# Designing a minibinder against a DUF4892 protein

A lone tryptophan sits on a strand at this binding site, among tyrosines, serines and charged side chains. The target is a DUF4892 domain-containing protein from Gammaproteobacteria, possibly just one domain of it, and the binder is a helical protein of 70 residues. All structures and binding effects here are computed, so they are plausible estimates rather than measurements.

Target sequence: MHLPTSAFLCFVLGASCAVAEALPPSAYFASMSEYVHLQEIDREAGKGVRDHLIPLGAIEKVRGVWAPRDRERLTGSLESVTWRVLDGYTSEEMVQELDDRLADNDGANLQFRCEARACGSSVQWANKIFGERLLYGTESSQRYRVYALEHDGASYRVLIYGSARSSDRQYLHAEALKITP

Starting binder: RRRRGRRSREQRRRQDLANLLEDMREFFEVAAENPRRARGYIAELRRMLADGDDPEVVSDFLYRAMLALQ

Folding the sequences together gives this model.
Amino acid sequence: MHLPTSAFLCFVLGASCAVAEALPPSAYFASMSEYVHLQEIDREAGKGVRDHLIPLGAIEKVRGVWAPRDRERLTGSLESVTWRVLDGYTSEEMVQELDDRLADNDGANLQFRCEARACGSSVQWANKIFGERLLYGTESSQRYRVYALEHDGASYRVLIYGSARSSDRQYLHAEALKITP
Amino acid sequence: RRRRGRRSREQRRRQDLANLLEDMREFFEVAAENPRRARGYIAELRRMLADGDDPEVVSDFLYRAMLALQ
Repeated sequence: MHLPTSAFLCFVLGASCAVAEALPPSAYFASMSEYVHLQEIDREAGKGVRDHLIPLGAIEKVRGVWAPRDRERLTGSLESVTWRVLDGYTSEEMVQELDDRLADNDGANLQFRCEARACGSSVQWANKIFGERLLYGTESSQRYRVYALEHDGASYRVLIYGSARSSDRQYLHAEALKITP
Repeated sequence: RRRRGRRSREQRRRQDLANLLEDMREFFEVAAENPRRARGYIAELRRMLADGDDPEVVSDFLYRAMLALQ
């Protein structure tokens, strides 16, 4: 609520103190698209969604049904982007890069993370959660993060998922849901 | 400098082999949960491997087989 006076004085005095960058989710995705080792291969922006599934737990099968162990269903405006990772970099490295940028945002709060086989079935992540066959990879390659992010009075959920099935098939997928109040 | 040198050719081949073996292991774990239904899929996988099918064709088959069995 209160902006500290010392932070404002740092801007005025031109000191080298770094202020955490507070960006909307679309700006983080745009910065990733400008990174030379990522190729944007799919994008959807401004799509109205109802009861969009936000995993807050690993995907598991209970009584014959595949679902996240914990979840939200939210309505709003969805942006999603899929990148192919190039030049010998890995999906894990690109998840870490985007995760680091989000973690530096004071308005972002990590809600859940999982790695590798702890995420559950990779086939179900690709099929049931994202509906994107390209995201099918080995269970060991999986990296998932979901953040709650507040920016300029708007509430978001930001999802990051990385997967790979070979050295040349490395993918990063991200979603930002701007929640309708 | 970083374009082609991030991993050597041998390191990439090792990783691709490990990933293929992990894909097959995942499939067999799924198949073991319903062996009667998996029988045809296992026979087809054996045929594809014997025929030397491209890894992407095998991967696509494994994805579809696992969806059907899960």

Each mutant carries one substitution in the binder and is compared with the working design, the best one up to that point.

## Helix 1 and the N-terminal loop

What does E22→Q do? In helix 1, the binder's E22 rests against the target's T138 and S140 and hydrogen-bonds to both the backbone and side chain of S140. Predicted binding is greatly reduced, and the mutant cannot be placed reliably on the target. Glutamine keeps the shape but loses the charge, which suggests that S140 needs a carboxylate to accept its hydrogen bonds.

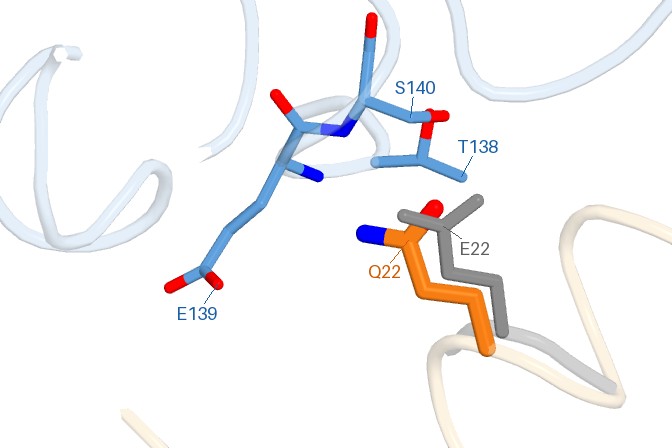
E22→Q laid onto the earlier pose near T138, E139 and S140, with the old side chain gray, the new one orange and target residues blue. Only one of the repeated predictions is pictured each time, with dashes for its possible hydrogen bonds; the text follows the consensus of the predictions, so the two can differ.

How does E22→R compare with the glutamate that bonds to the target's S140? It is a far poorer predicted binder, with no dependable pose. Arginine is longer and donates hydrogen bonds, so it probably cannot fill an acceptor's role.

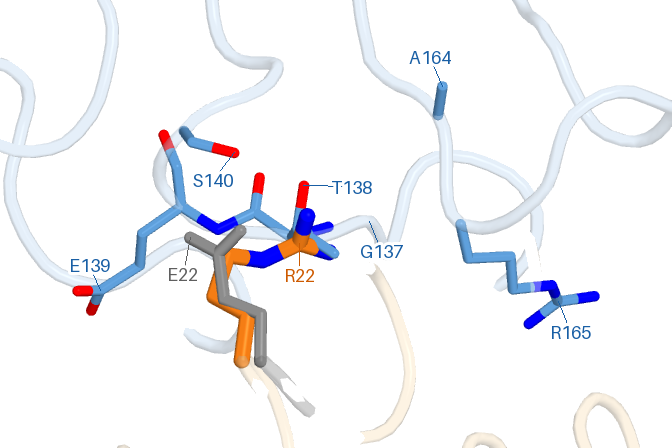
E22→R laid onto the earlier pose, with target residues including T138, S140 and R165.

One turn along the helix, what follows from E26→Q? The binder's E26 hydrogen-bonds to the target's S122 and lies against E139, which shares its negative charge. Predicted affinity falls sharply, and the binding position becomes uncertain. Any relief from repulsion seems to be outweighed, perhaps because an amide accepts hydrogen bonds less strongly than a carboxylate.

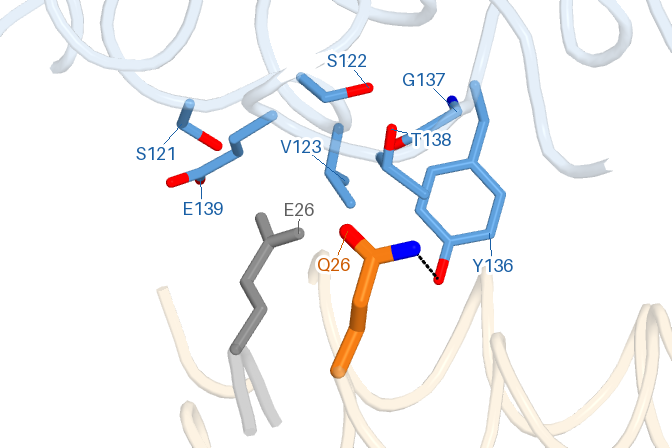
E26→Q with target residues including S122, V123 and E139.

What about R7→Q, in the N-terminal loop? The binder's R7 only grazes the target's G88 and S167. Predicted binding is essentially unchanged, and the starting sequence remains the working design. Q7 still brushes S167, while the binder's R4 gains contact with the target's Y89. Position 7 probably contributes little with either side chain.

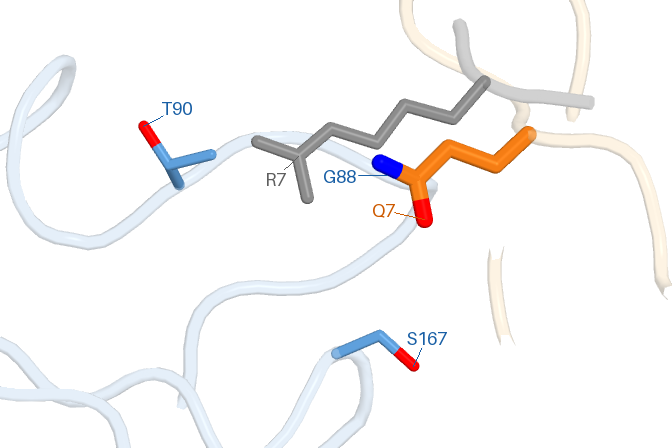
R7→Q with the target's G88, T90 and S167.

Back in helix 1, what is the effect of D16→M? The binder's D16 sits against the target's S166 and S167, hydrogen-bonding to the backbone and side chain of S167. The substitution is predicted to impair binding.

M16 finds no lasting partner, and the binder's R12, M66 and Q70 lose contacts too. New interactions, including a salt bridge from binder D23 to target R165, do not make up the difference. Methionine's nonpolar side chain likely cannot replace the polar hold on this serine loop.

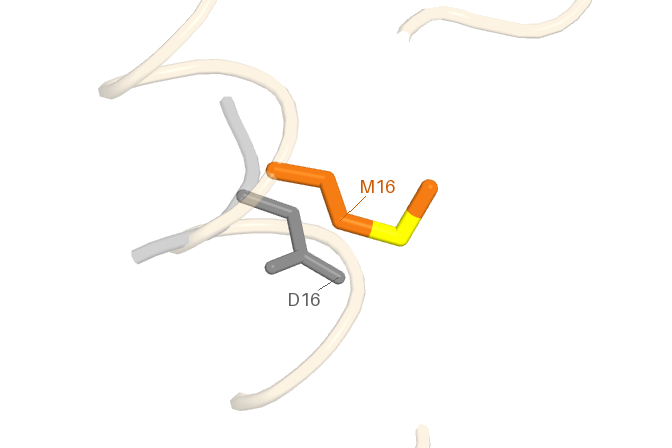
D16→M, with the earlier binder laid onto the mutant's pose and no target residues drawn.

How does D23→R fare? The binder's D23, also in helix 1, makes only glancing contact with the target's Y136, T138 and R165. Predicted binding is improved, and this mutant becomes the working design.

R23 hydrogen-bonds to the backbone of the target's G137. The binder's E56 gains a salt bridge to R165, and the backbone of its D60 bonds to Y136. Binder E26 trades its bond to S122 for one to the E139 backbone, while M66 loses contact with Y136. Arginine's reach probably lets it engage a loop that aspartate hardly meets, and removing the acid may free R165 for E56.

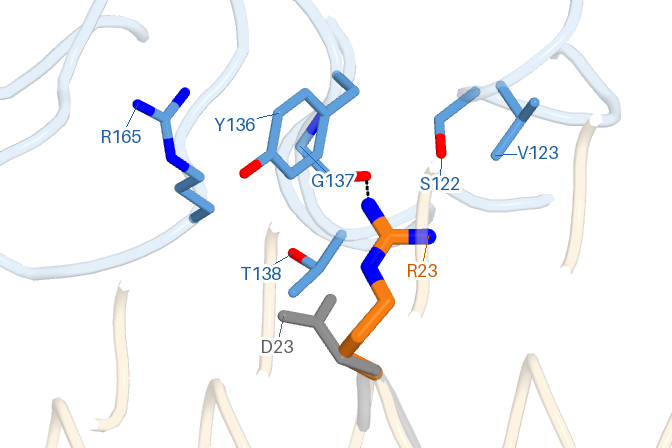
D23→R with target residues including Y136, G137, T138 and R165.

With R23 in place, what comes of E22→K? The binder's E22 still touches the target's T138 and bonds to S140. The result is a large predicted loss, with no trustworthy placement. Like arginine, lysine offers a positive donor where S140 appears to need a negative acceptor.

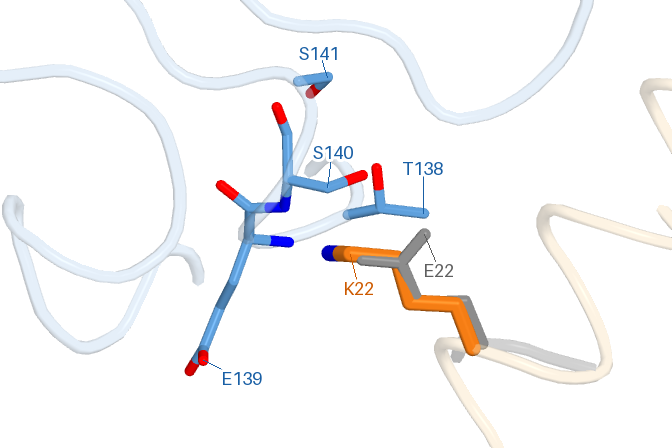
E22→K laid onto the earlier pose, with the target's T138, E139, S140 and S141.

## Helix 3 and the C-terminus

What happens with L67→Y? The binder's L67, in helix 3, nestles against V123 and N127 on a target helix. Predicted affinity drops steeply, and no convincing pose emerges. A rigid ring with a hydroxyl may be too large for the space leucine fills.

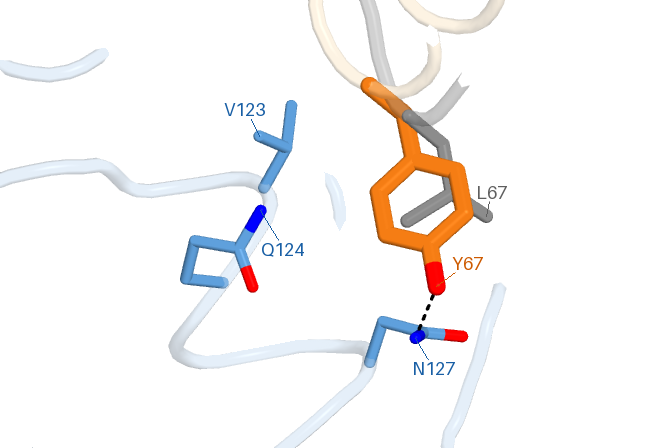
L67→Y with the target's V123, Q124 and N127.

What does Q70→W do at the end of the chain? In the working design, Q70 lies against the target's tryptophan, W66. Its backbone hydrogen-bonds to K61 and W66, and its side chain to S121 and Q124. The mutant is a much poorer predicted binder and has no settled position. A bulky indole probably cannot reproduce the amide's bonds, whatever it might offer beside another aromatic ring.

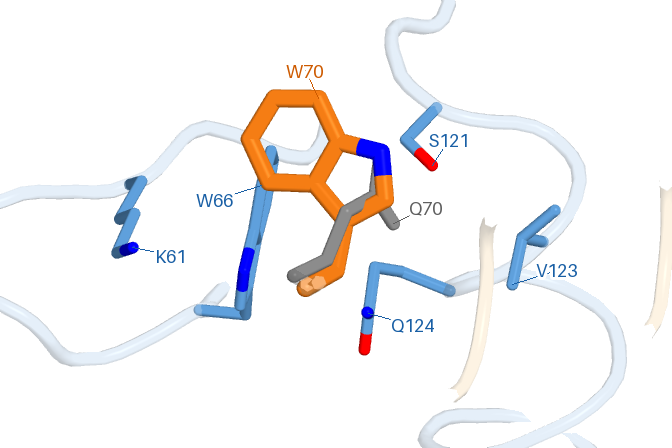
Q70→W laid onto the earlier pose, with the target's K61, W66, S121, V123 and Q124.

How does Y63→F affect the interface? The binder's Y63, in helix 3, presses against the target's V123, R133 and Y136. Predicted affinity rises, and the working design now carries D23→R/Y63→F.

F63 keeps those neighbors and adds N127. The binder's R23 gives up its bond to G137 but settles against Y136, G137 and T138, and D60 loses its backbone bond to Y136. The tyrosine hydroxyl had no hydrogen bond to the target, so removing it may let the ring sit more snugly without burying an unpaired polar group.

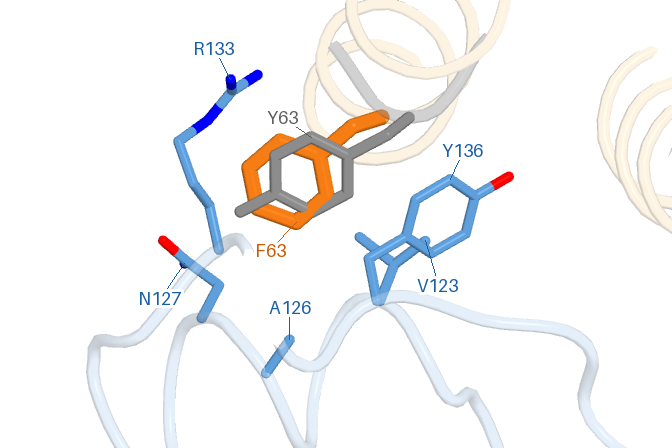
Y63→F with the target's V123, A126, N127, R133 and Y136.

What is the result of Q70→N? The binder's Q70 is still lodged against the target's W66, with bonds to K61, W66, S121 and Q124. Predicted binding is severely reduced. N70 merely skims K61, W66 and Q124. Asparagine has the same amide on a shorter stem, so together with the tryptophan result this suggests that both reach and chemistry matter.

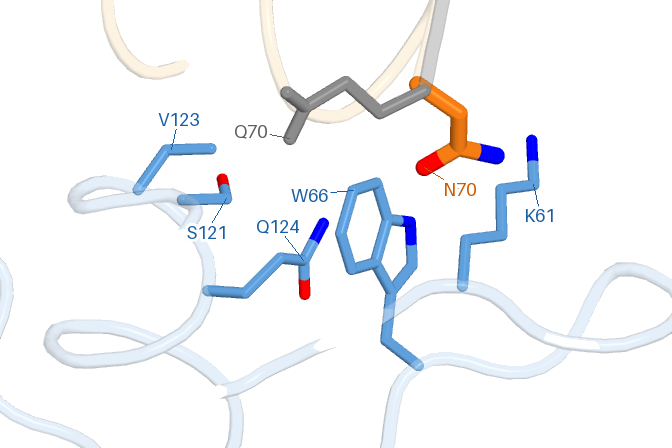
Q70→N with the target's K61, W66, S121, V123 and Q124.

How does L67→W perform in place of the leucine that meets the target's V123 and N127? It is predicted to impair binding greatly, leaving the pose unresolved. As with tyrosine, the likely problem is a large ring crowding the target helix.

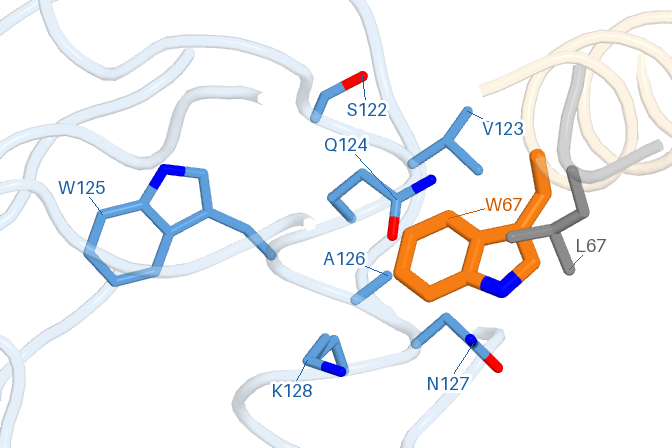
L67→W laid onto the earlier pose, with target residues including V123, Q124 and N127.

What follows from E56→S, earlier in helix 3? The binder's E56 forms salt bridges with the target's R165 and R169 and rests against the latter. Predicted affinity falls heavily, and the mutant has no reliable docking position. Serine is short and neutral, so it presumably leaves these strand arginines without their counter-charge.

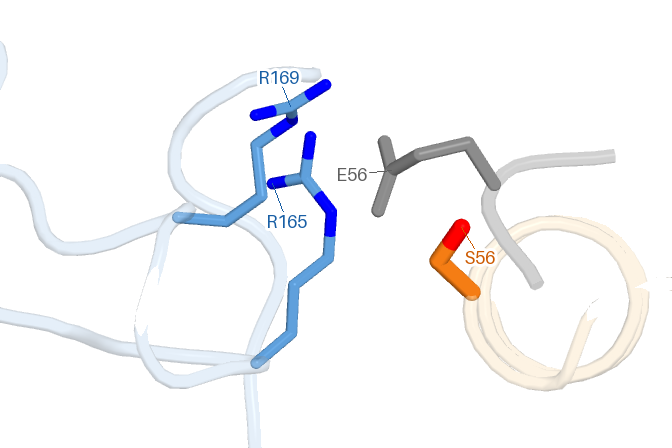
E56→S laid onto the earlier pose, with the target's R165 and R169.

## Helix 1 beside the target's 136–140 segment

What does E26→I do? The binder's E26 now hydrogen-bonds to the backbone of the target's E139, while still lying close to that residue's negative charge. This mutant is a poorer predicted binder.

I26 only brushes R117 and E139, and the binder's E22 picks up a bond to the E139 backbone. Both replacements at position 26 suggest that the carboxylate is worth its unfavorable neighbor. The contacts do not explain why isoleucine costs less than glutamine, and the two are tested in different backgrounds.

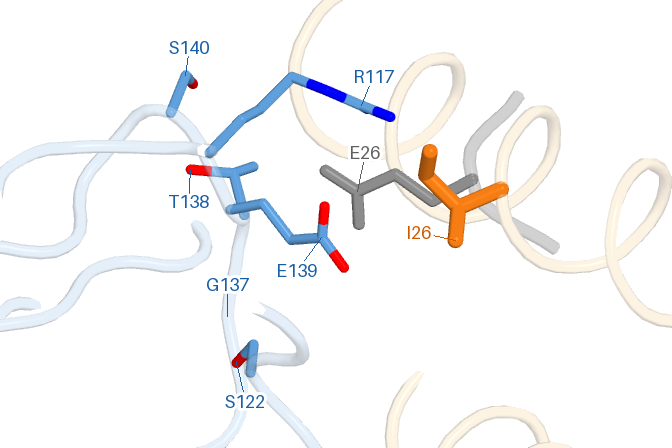
E26→I with target residues including R117, S122 and E139.

How does R23→S turn out? In the working design, R23 lies along the target's Y136, G137, T138 and R165 and hydrogen-bonds to the R165 backbone. The outcome is a large predicted loss.

S23 keeps only a faint contact with T138. The binder's E56 loses its salt bridge to R165 and comes near the target's negative D168, while binder D16 and L62 lose contact with S166 and Y136, respectively. Contacts gained by binder R4 and Q15 do not compensate. Since serine also removes the original acid, arginine's advantage probably depends on its own length and bonding.

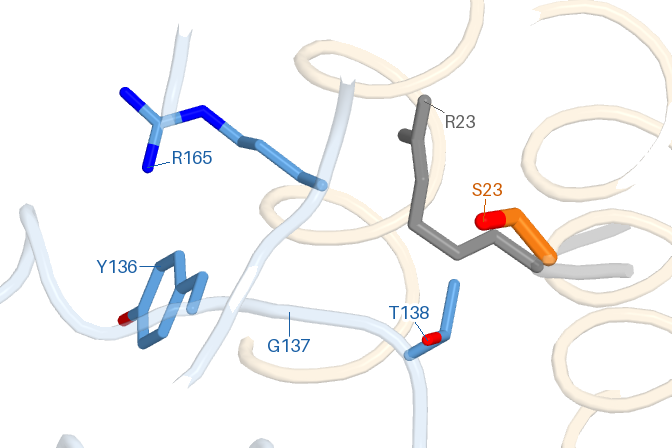
R23→S with the target's Y136, G137, T138 and R165.

What about E22→H, replacing the glutamate that touches the target's T138 and bonds to S140? Predicted binding is much reduced, and no credible pose is found. Histidine can accept a hydrogen bond, but like glutamine, arginine and lysine it lacks the negative charge this spot seems to need.

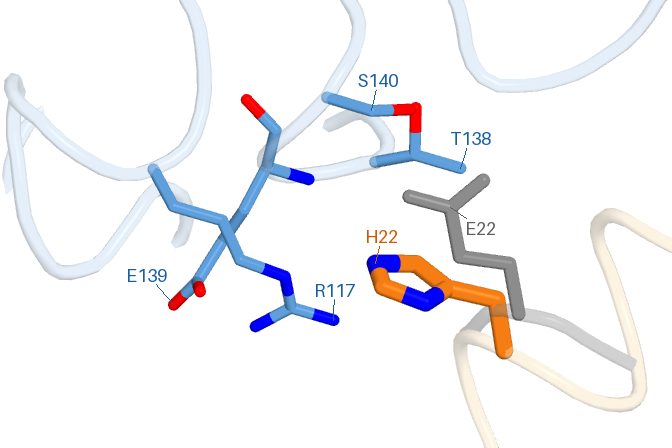
E22→H with the target's R117, T138, E139 and S140.

## What this target wants from a binder

The best design overall is D23→R/Y63→F, a far better predicted binder than the start, with a confidently modelled interface.

Final binder: RRRRGRRSREQRRRQDLANLLERMREFFEVAAENPRRARGYIAELRRMLADGDDPEVVSDFLFRAMLALQ

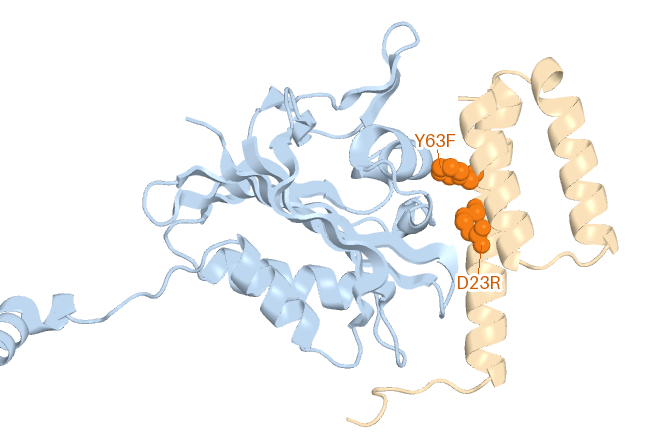
The final complex, with the target pale blue, the binder pale orange and the side chains that differ from the start as orange spheres.

On binder helix 1, the predictions favor glutamate at 22 for the target's S140, aspartate at 16 for S167, and glutamate at 26 despite the nearby E139. At 23 they favor a long arginine that lies along the target's 136–138 loop and reaches the R165 backbone.

On helix 3, they favor glutamate at 56 to pair with the target's R165 and R169, phenylalanine at 63 among V123, N127, R133 and Y136, and leucine at 67 against V123 and N127. The chain does best ending in glutamine, which lies against W66 and reaches S121 and Q124. Salt bridges from binder R4, E29 and D60 to target E93, R117 and R133, respectively, also appear, though their value is untested.

The predictions argue against removing the acids at binder positions 16, 22, 26 or 56, using a short side chain at 23, placing large rings at 67 or 70, or shortening Q70. Position 7 accepts arginine or glutamine about equally.